The target was a bacterial restriction system protein Mrr-like N-terminal domain-containing protein.

Target sequence: MAVPNFQEFFWPLLELASDGQEHTLTEAAEVVARRFGLTEAERNEPLPSGKQTRFWNRLSWARTYLQKAQLLASAGRARFRITERGRKVLEEHPPALDVSYLLE

Starting nanobody, numbered sequentially: QVQLVESGGGLVQPGGSLRLSCAASGSISSMNITGWYRQAPGEQRESVASMLLGIRAFYADSVKGRFTISRDNAKNTVALQMNSLKPEDTAVYYCHAEKGPNDDPVSYWGQGTQVTVSS

Modelled complex:
């Protein structure tokens, strides 16, 4: 019943971008929600502020962390694309792609 | 609610060094991402260096080995040491901070400090 922790979105986002094409977070939200089998209630659960959903917030932060760690790059106008470093991480297929991994 | 103020910019000869400093009005230890961006006239703003959780630093390829980002939680500052400066480094440099994933995304930006590398 709970939206996954934002770290659980790291790998799905990187995989989505593995085709080397530009993607938007809106597109990613549909793909990731389906992958995790999120219900409408889970997708629409608001943050306490009411300004955005918990799902969107966590997905947005996951994209941001991957961009700062240079596994994704901005492609302009809220688009992103996988980097050479991101592709290498996919090939290595670590046991967990989490914040600890990004800090190494 | 957090204000960022840059200092340390100026005119320097190619090969020279400058140290930029960014003072924060609120606690920077609460910021998951801190960093420096730059923008030259007619260019888009680009990331120069960033620090994730105050632990791991990442750099643009163009500055790797020449620039070093650091964060001092006690002084509530973020610094950028810039060595071996080139004319291509000429830009306005902006301090940047973002909060963690528990709240709405909030970016804080400084007003910018000019760095000019010219003989």

All structures and binding outcomes here were computed rather than measured.

## Variant 1

Applied to the starting design, p.Pro105Arg was predicted to favor binding. In CDR3, proline had only grazed the target. Arginine lay against target Trp61 and Thr64 and hydrogen-bonded to Ser60 and Thr64, apparently outweighing the like charge of nearby target Arg63. This variant became the parent, the basis for further replacements.

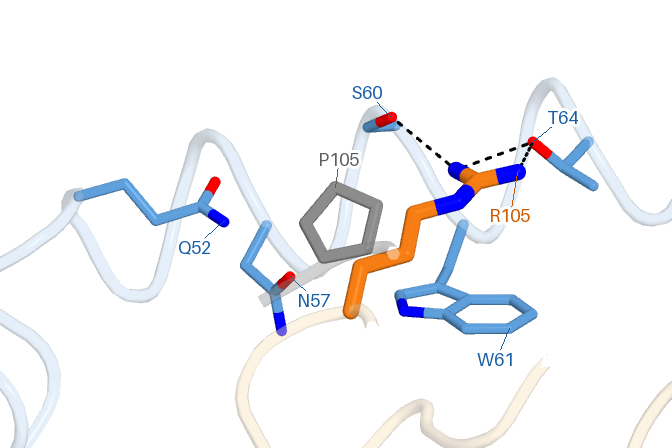
p.Pro105Arg (old side chain gray, new orange) with target Ser60, Trp61 and Thr64 (blue). Only one of the repeated predictions is pictured each time, with dashes for its possible hydrogen bonds; a bond that most other predictions lack is treated as absent in the text.

## Variant 2

Predicted affinity following p.Glu98Leu + p.Asp104Glu turned out higher. In CDR3, Leu98 packed on target Trp61, which glutamate had hardly reached. The longer Glu104 kept the hydrogen bond to target Ser49, added one to Gln52 and contacted Leu47. Either replacement could have helped, and both entered the new parent.

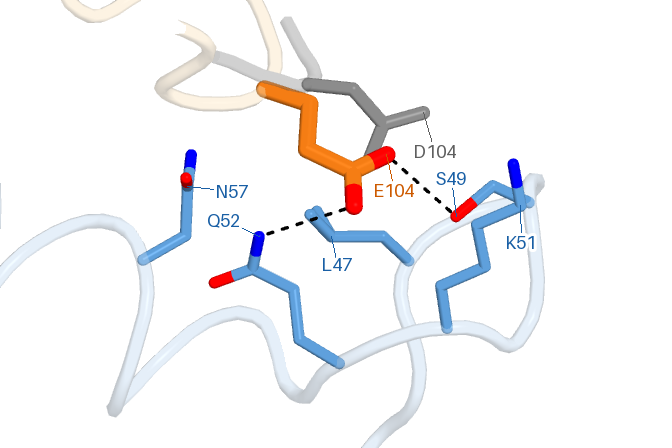
p.Asp104Glu with target Leu47, Ser49 and Gln52.

## Variant 3

The p.Arg105Trp variant's modelled binding fell far below the parent's. Tryptophan still rested on target Ser60 and Trp61, but the hydrogen bond to Thr64 and the backbone bond to Asn57 disappeared. Bulk seemed a poor substitute for arginine's flexible, polar reach.

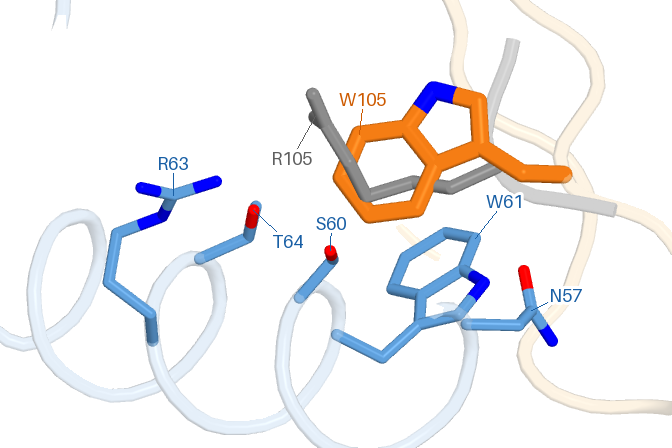
p.Arg105Trp with target Asn57, Ser60, Trp61 and Thr64.

## Variant 4

Applied to the parent, p.Arg56Trp + p.Gly100Phe strongly disfavored predicted binding. No reliable complex emerged. Arg56 in CDR2 had hydrogen-bonded to the backbone of target Leu102 and Glu104, while Gly100 in CDR3 had skimmed target Trp61. Lost bonds or crowding by either ring could have been responsible.

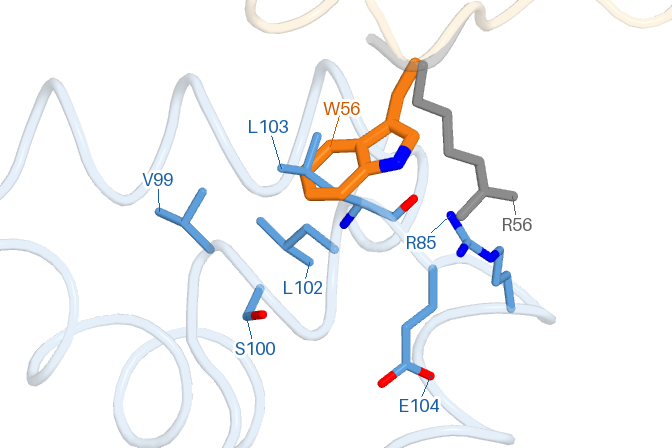
p.Arg56Trp, overlaid on the parent's pose, with target Leu102, Leu103 and Glu104.

## Variant 5

Computed affinity following p.Phe58Val was much lower. The CDR2 phenylalanine had spanned target Lys68, Ala69 and Gln70, whereas valine reached only Gln70. Hydrophobicity without the broad ring was apparently insufficient.

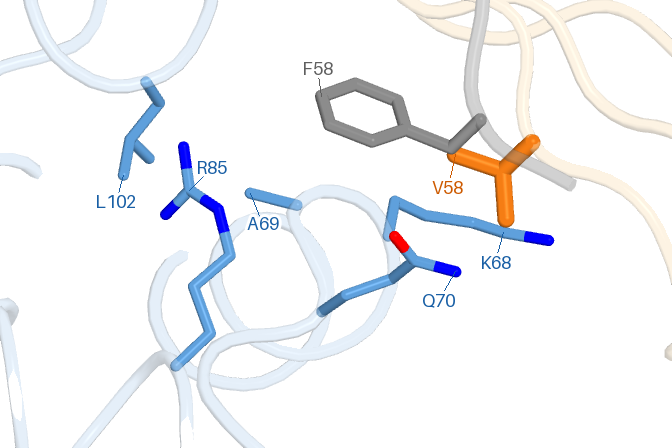
p.Phe58Val with target Lys68, Ala69 and Gln70.

## Variant 6

The p.Leu98Phe + p.Gly100Ser variant's predicted binding roughly matched the parent's. Phe98 retained the packing on target Trp61 and extended it to Thr64, while Ser100 stayed as peripheral as glycine. The pair was tolerated but not carried forward.

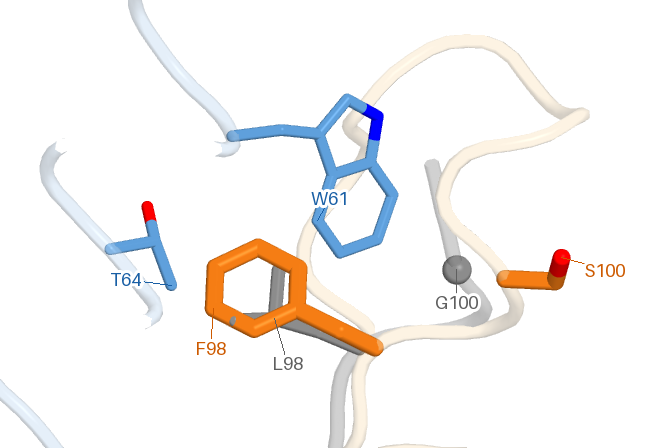
p.Leu98Phe + p.Gly100Ser with target Trp61 and Thr64.

## Variant 7

In the parent, p.Lys99Val weighed heavily against predicted binding. Both side chains at this CDR3 position only brushed target Trp61, so direct contacts did not explain the drop. Binder Pro101 lost contact with target Tyr65, perhaps reflecting a change in loop shape.

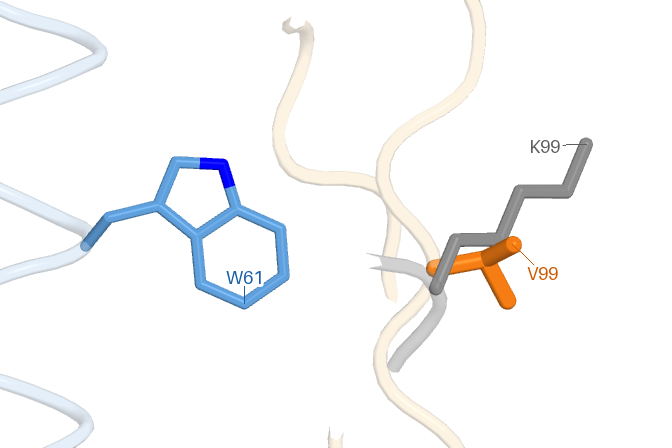
p.Lys99Val with target Trp61.

## Variant 8

Modelled affinity following p.Arg105Gly dropped sharply. Glycine gave up the bonds to target Asn57 and Thr64 and scarcely met Trp61. Like tryptophan, it removed the charge near target Arg63, suggesting that arginine's contacts were worth more than any repulsion cost.

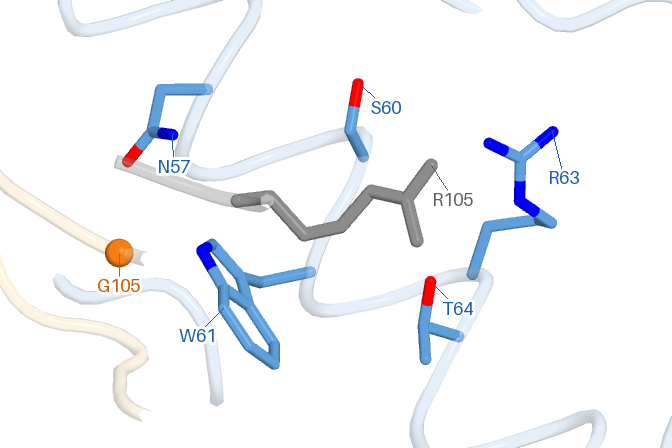
p.Arg105Gly with target Asn57, Trp61, Arg63 and Thr64.

## Variant 9

The p.Leu98Ile variant was predicted to bind far less well than the parent. Isoleucine still packed on target Trp61, but binder Pro101 lost target Tyr65 and binder Arg105 lost target Ser60. Branching next to the backbone, which leucine and phenylalanine lack, may have disturbed CDR3.

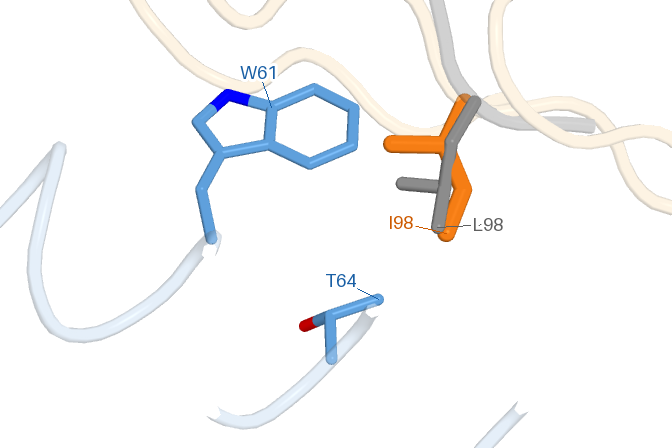
p.Leu98Ile with target Trp61 and Thr64.

## Variant 10

Applied to the parent, p.Leu53Pro greatly disfavored computed binding. Leucine in CDR2 had leaned on target Leu103, and with proline no dependable arrangement was found. Proline restricts the backbone and lacks an amide hydrogen, so it may have distorted the loop.

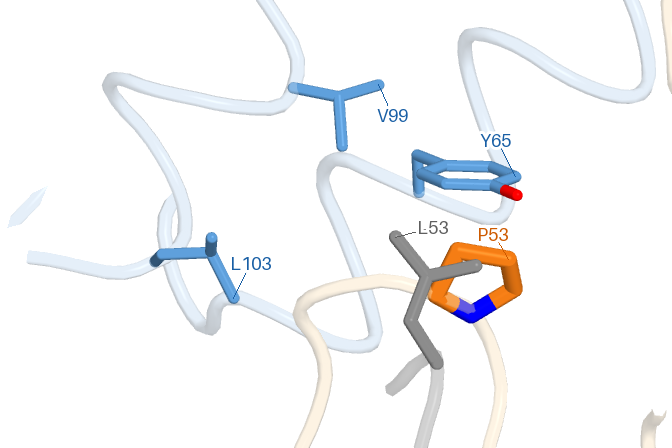
p.Leu53Pro with target Tyr65, Val99 and Leu103.

## Variant 11

Predicted affinity following p.Phe58Asn + p.Asp103Gln was lower. Asn58 hydrogen-bonded to the backbone of target Lys68 but left Ala69, and binder Tyr59 lost its backbone bond to target Gln70. In CDR3, Gln103 kept the backbone bond to target Asn57 but not to Trp61. The two effects could not be separated.

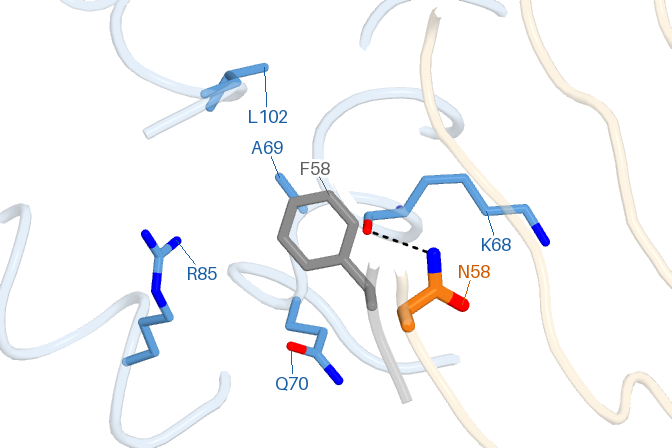
p.Phe58Asn with target Lys68, Ala69 and Gln70.

## Variant 12

The p.Ser50Gln + p.Leu52Ile variant's modelled binding trailed the parent's by far. In CDR2, Gln50 formed a hydrogen bond to target Lys68, which serine had hardly contacted. Ile52 added Lys68 to leucine's partners, target Tyr65 and Leu103. Although binder Leu53 lost target Leu103, these mostly richer contacts did not account for the decline.

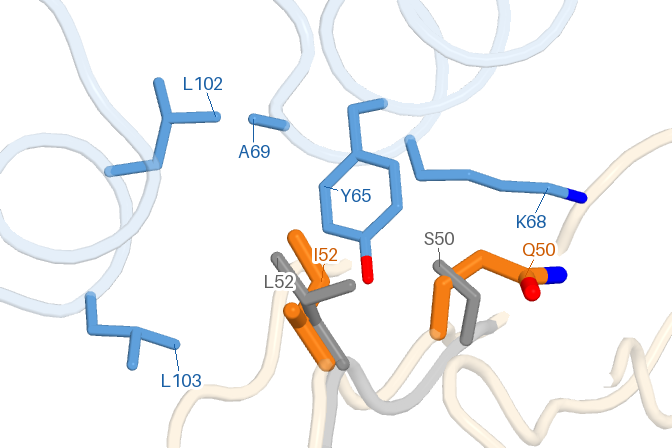
p.Ser50Gln + p.Leu52Ile with target Tyr65, Lys68 and Leu103.

## Variant 13

In the parent, p.Leu98Thr was predicted to weaken binding greatly. The smaller, more polar threonine nearly lost touch with target Trp61, as well as surrendering binder Asp103's backbone bond to that residue. It shares isoleucine's early branching, again suggesting that shape mattered here.

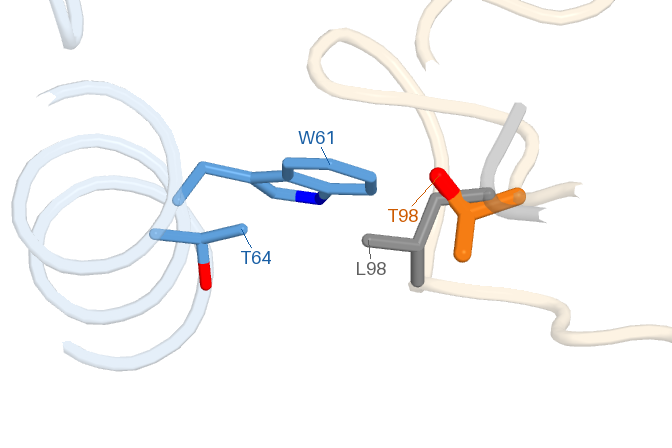
p.Leu98Thr with target Trp61 and Thr64.

## Variant 14

Expected affinity following p.Ile33Val was much lower. One carbon shorter, this CDR1 side chain kept target Lys68 but no longer reached Tyr65. Binder Pro101 also lost target Tyr65, suggesting that a small gap loosened the surrounding packing.

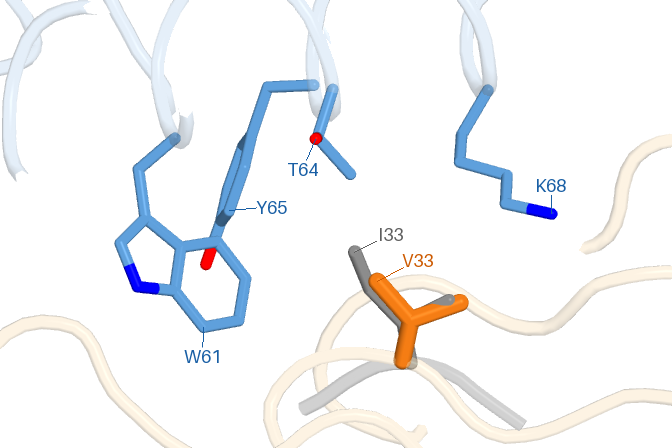
p.Ile33Val with target Tyr65 and Lys68.

## Variant 15

The p.Arg56Glu + p.Leu98Trp variant's predicted binding fell well short of the parent's, with no credible complex. Glutamate might have complemented target Arg85, but it could not donate arginine's hydrogen bonds to the target backbone. Trp98 may also have been too large beside target Trp61, so the cause remained open.

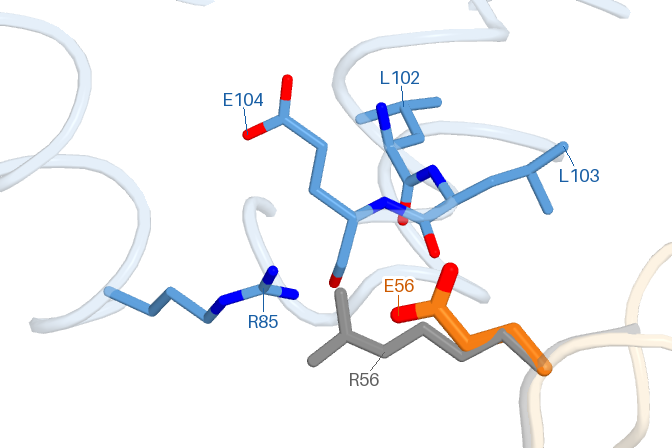
p.Arg56Glu, overlaid on the parent's pose, with target Arg85, Leu102 and Glu104.

## Variant 16

Applied to the parent, p.Ile55Trp + p.Pro101Trp strongly disfavored modelled binding. Ile55 in CDR2 had contacted target Leu103, and Pro101 in CDR3 had nestled against target Phe6, Trp61 and Tyr65. The complex could no longer be placed with confidence, possibly because one or both tryptophans did not fit.

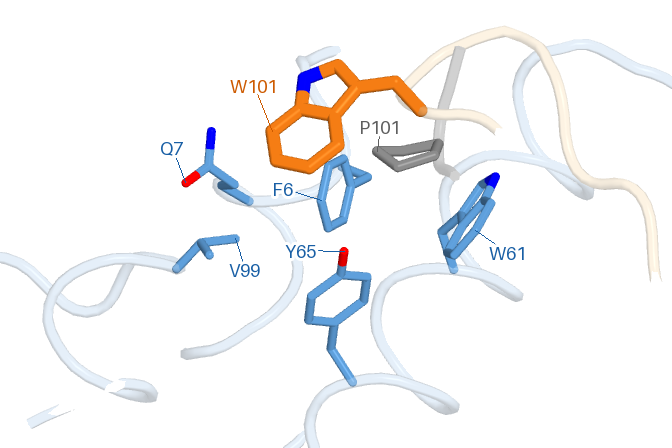
p.Pro101Trp with target Phe6, Trp61 and Tyr65.

## Variant 17

Predicted affinity following p.Pro101Asn turned out higher. Asparagine left target Trp61 but stayed against Phe6 and Tyr65, adding a hydrogen bond to Tyr65. Binder Ile33 gained target Trp61, and binder Ser50 bonded to target Lys68. These gains apparently outweighed binder Asn32 losing its bond to target Tyr65, and binder Leu52 and Leu53 leaving target Leu103. The replacement was kept.

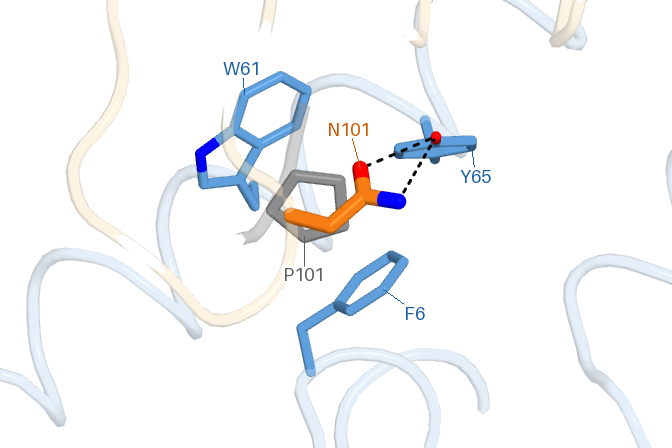
p.Pro101Asn with target Phe6, Trp61 and Tyr65.

## The resulting design

The best design overall carried p.Glu98Leu + p.Pro101Asn + p.Asp104Glu + p.Pro105Arg, all in CDR3. It had a confidently modelled interface and was predicted to bind far better than the starting nanobody.

Final sequence: QVQLVESGGGLVQPGGSLRLSCAASGSISSMNITGWYRQAPGEQRESVASMLLGIRAFYADSVKGRFTISRDNAKNTVALQMNSLKPEDTAVYYCHALKGNNDERVSYWGQGTQVTVSS

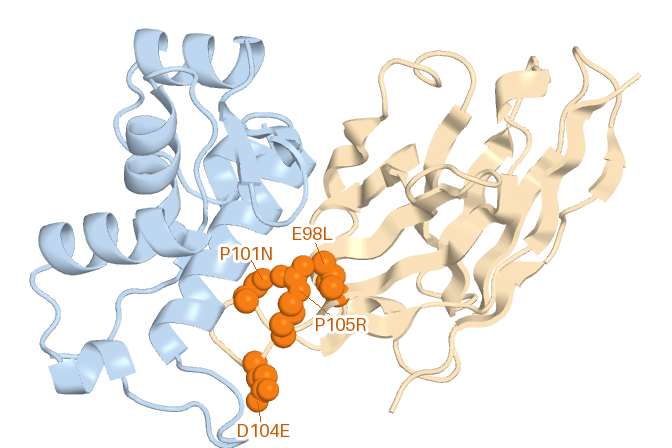
The final complex, with the target pale blue, the binder pale orange and side chains differing from the start as orange spheres.

The predictions favored close packing around target Trp61, Tyr65 and Lys68. On the binder, that meant isoleucine at 33, leucine or possibly phenylalanine at 98, and a broad ring at 58 covering target Lys68 to Gln70.

They also favored well-placed polar side chains in CDR3: asparagine at 101 for target Tyr65, arginine at 105 for target Thr64 and, less certainly, glutamate at 104 for target Ser49. Binder Arg56 held the target's C-terminal backbone and was retained, although it was never replaced alone. Binder Tyr37 and Ser50 bonded to target Lys68, and binder Asn102 to target Phe6 and Arg58, but none was tested in isolation.

The predictions argued against shortening binder residues 33, 58 or 105, isoleucine or threonine at 98, valine at 99 and proline at 53. Every variant that introduced tryptophan also fared much worse, though only at 105 was it tried alone.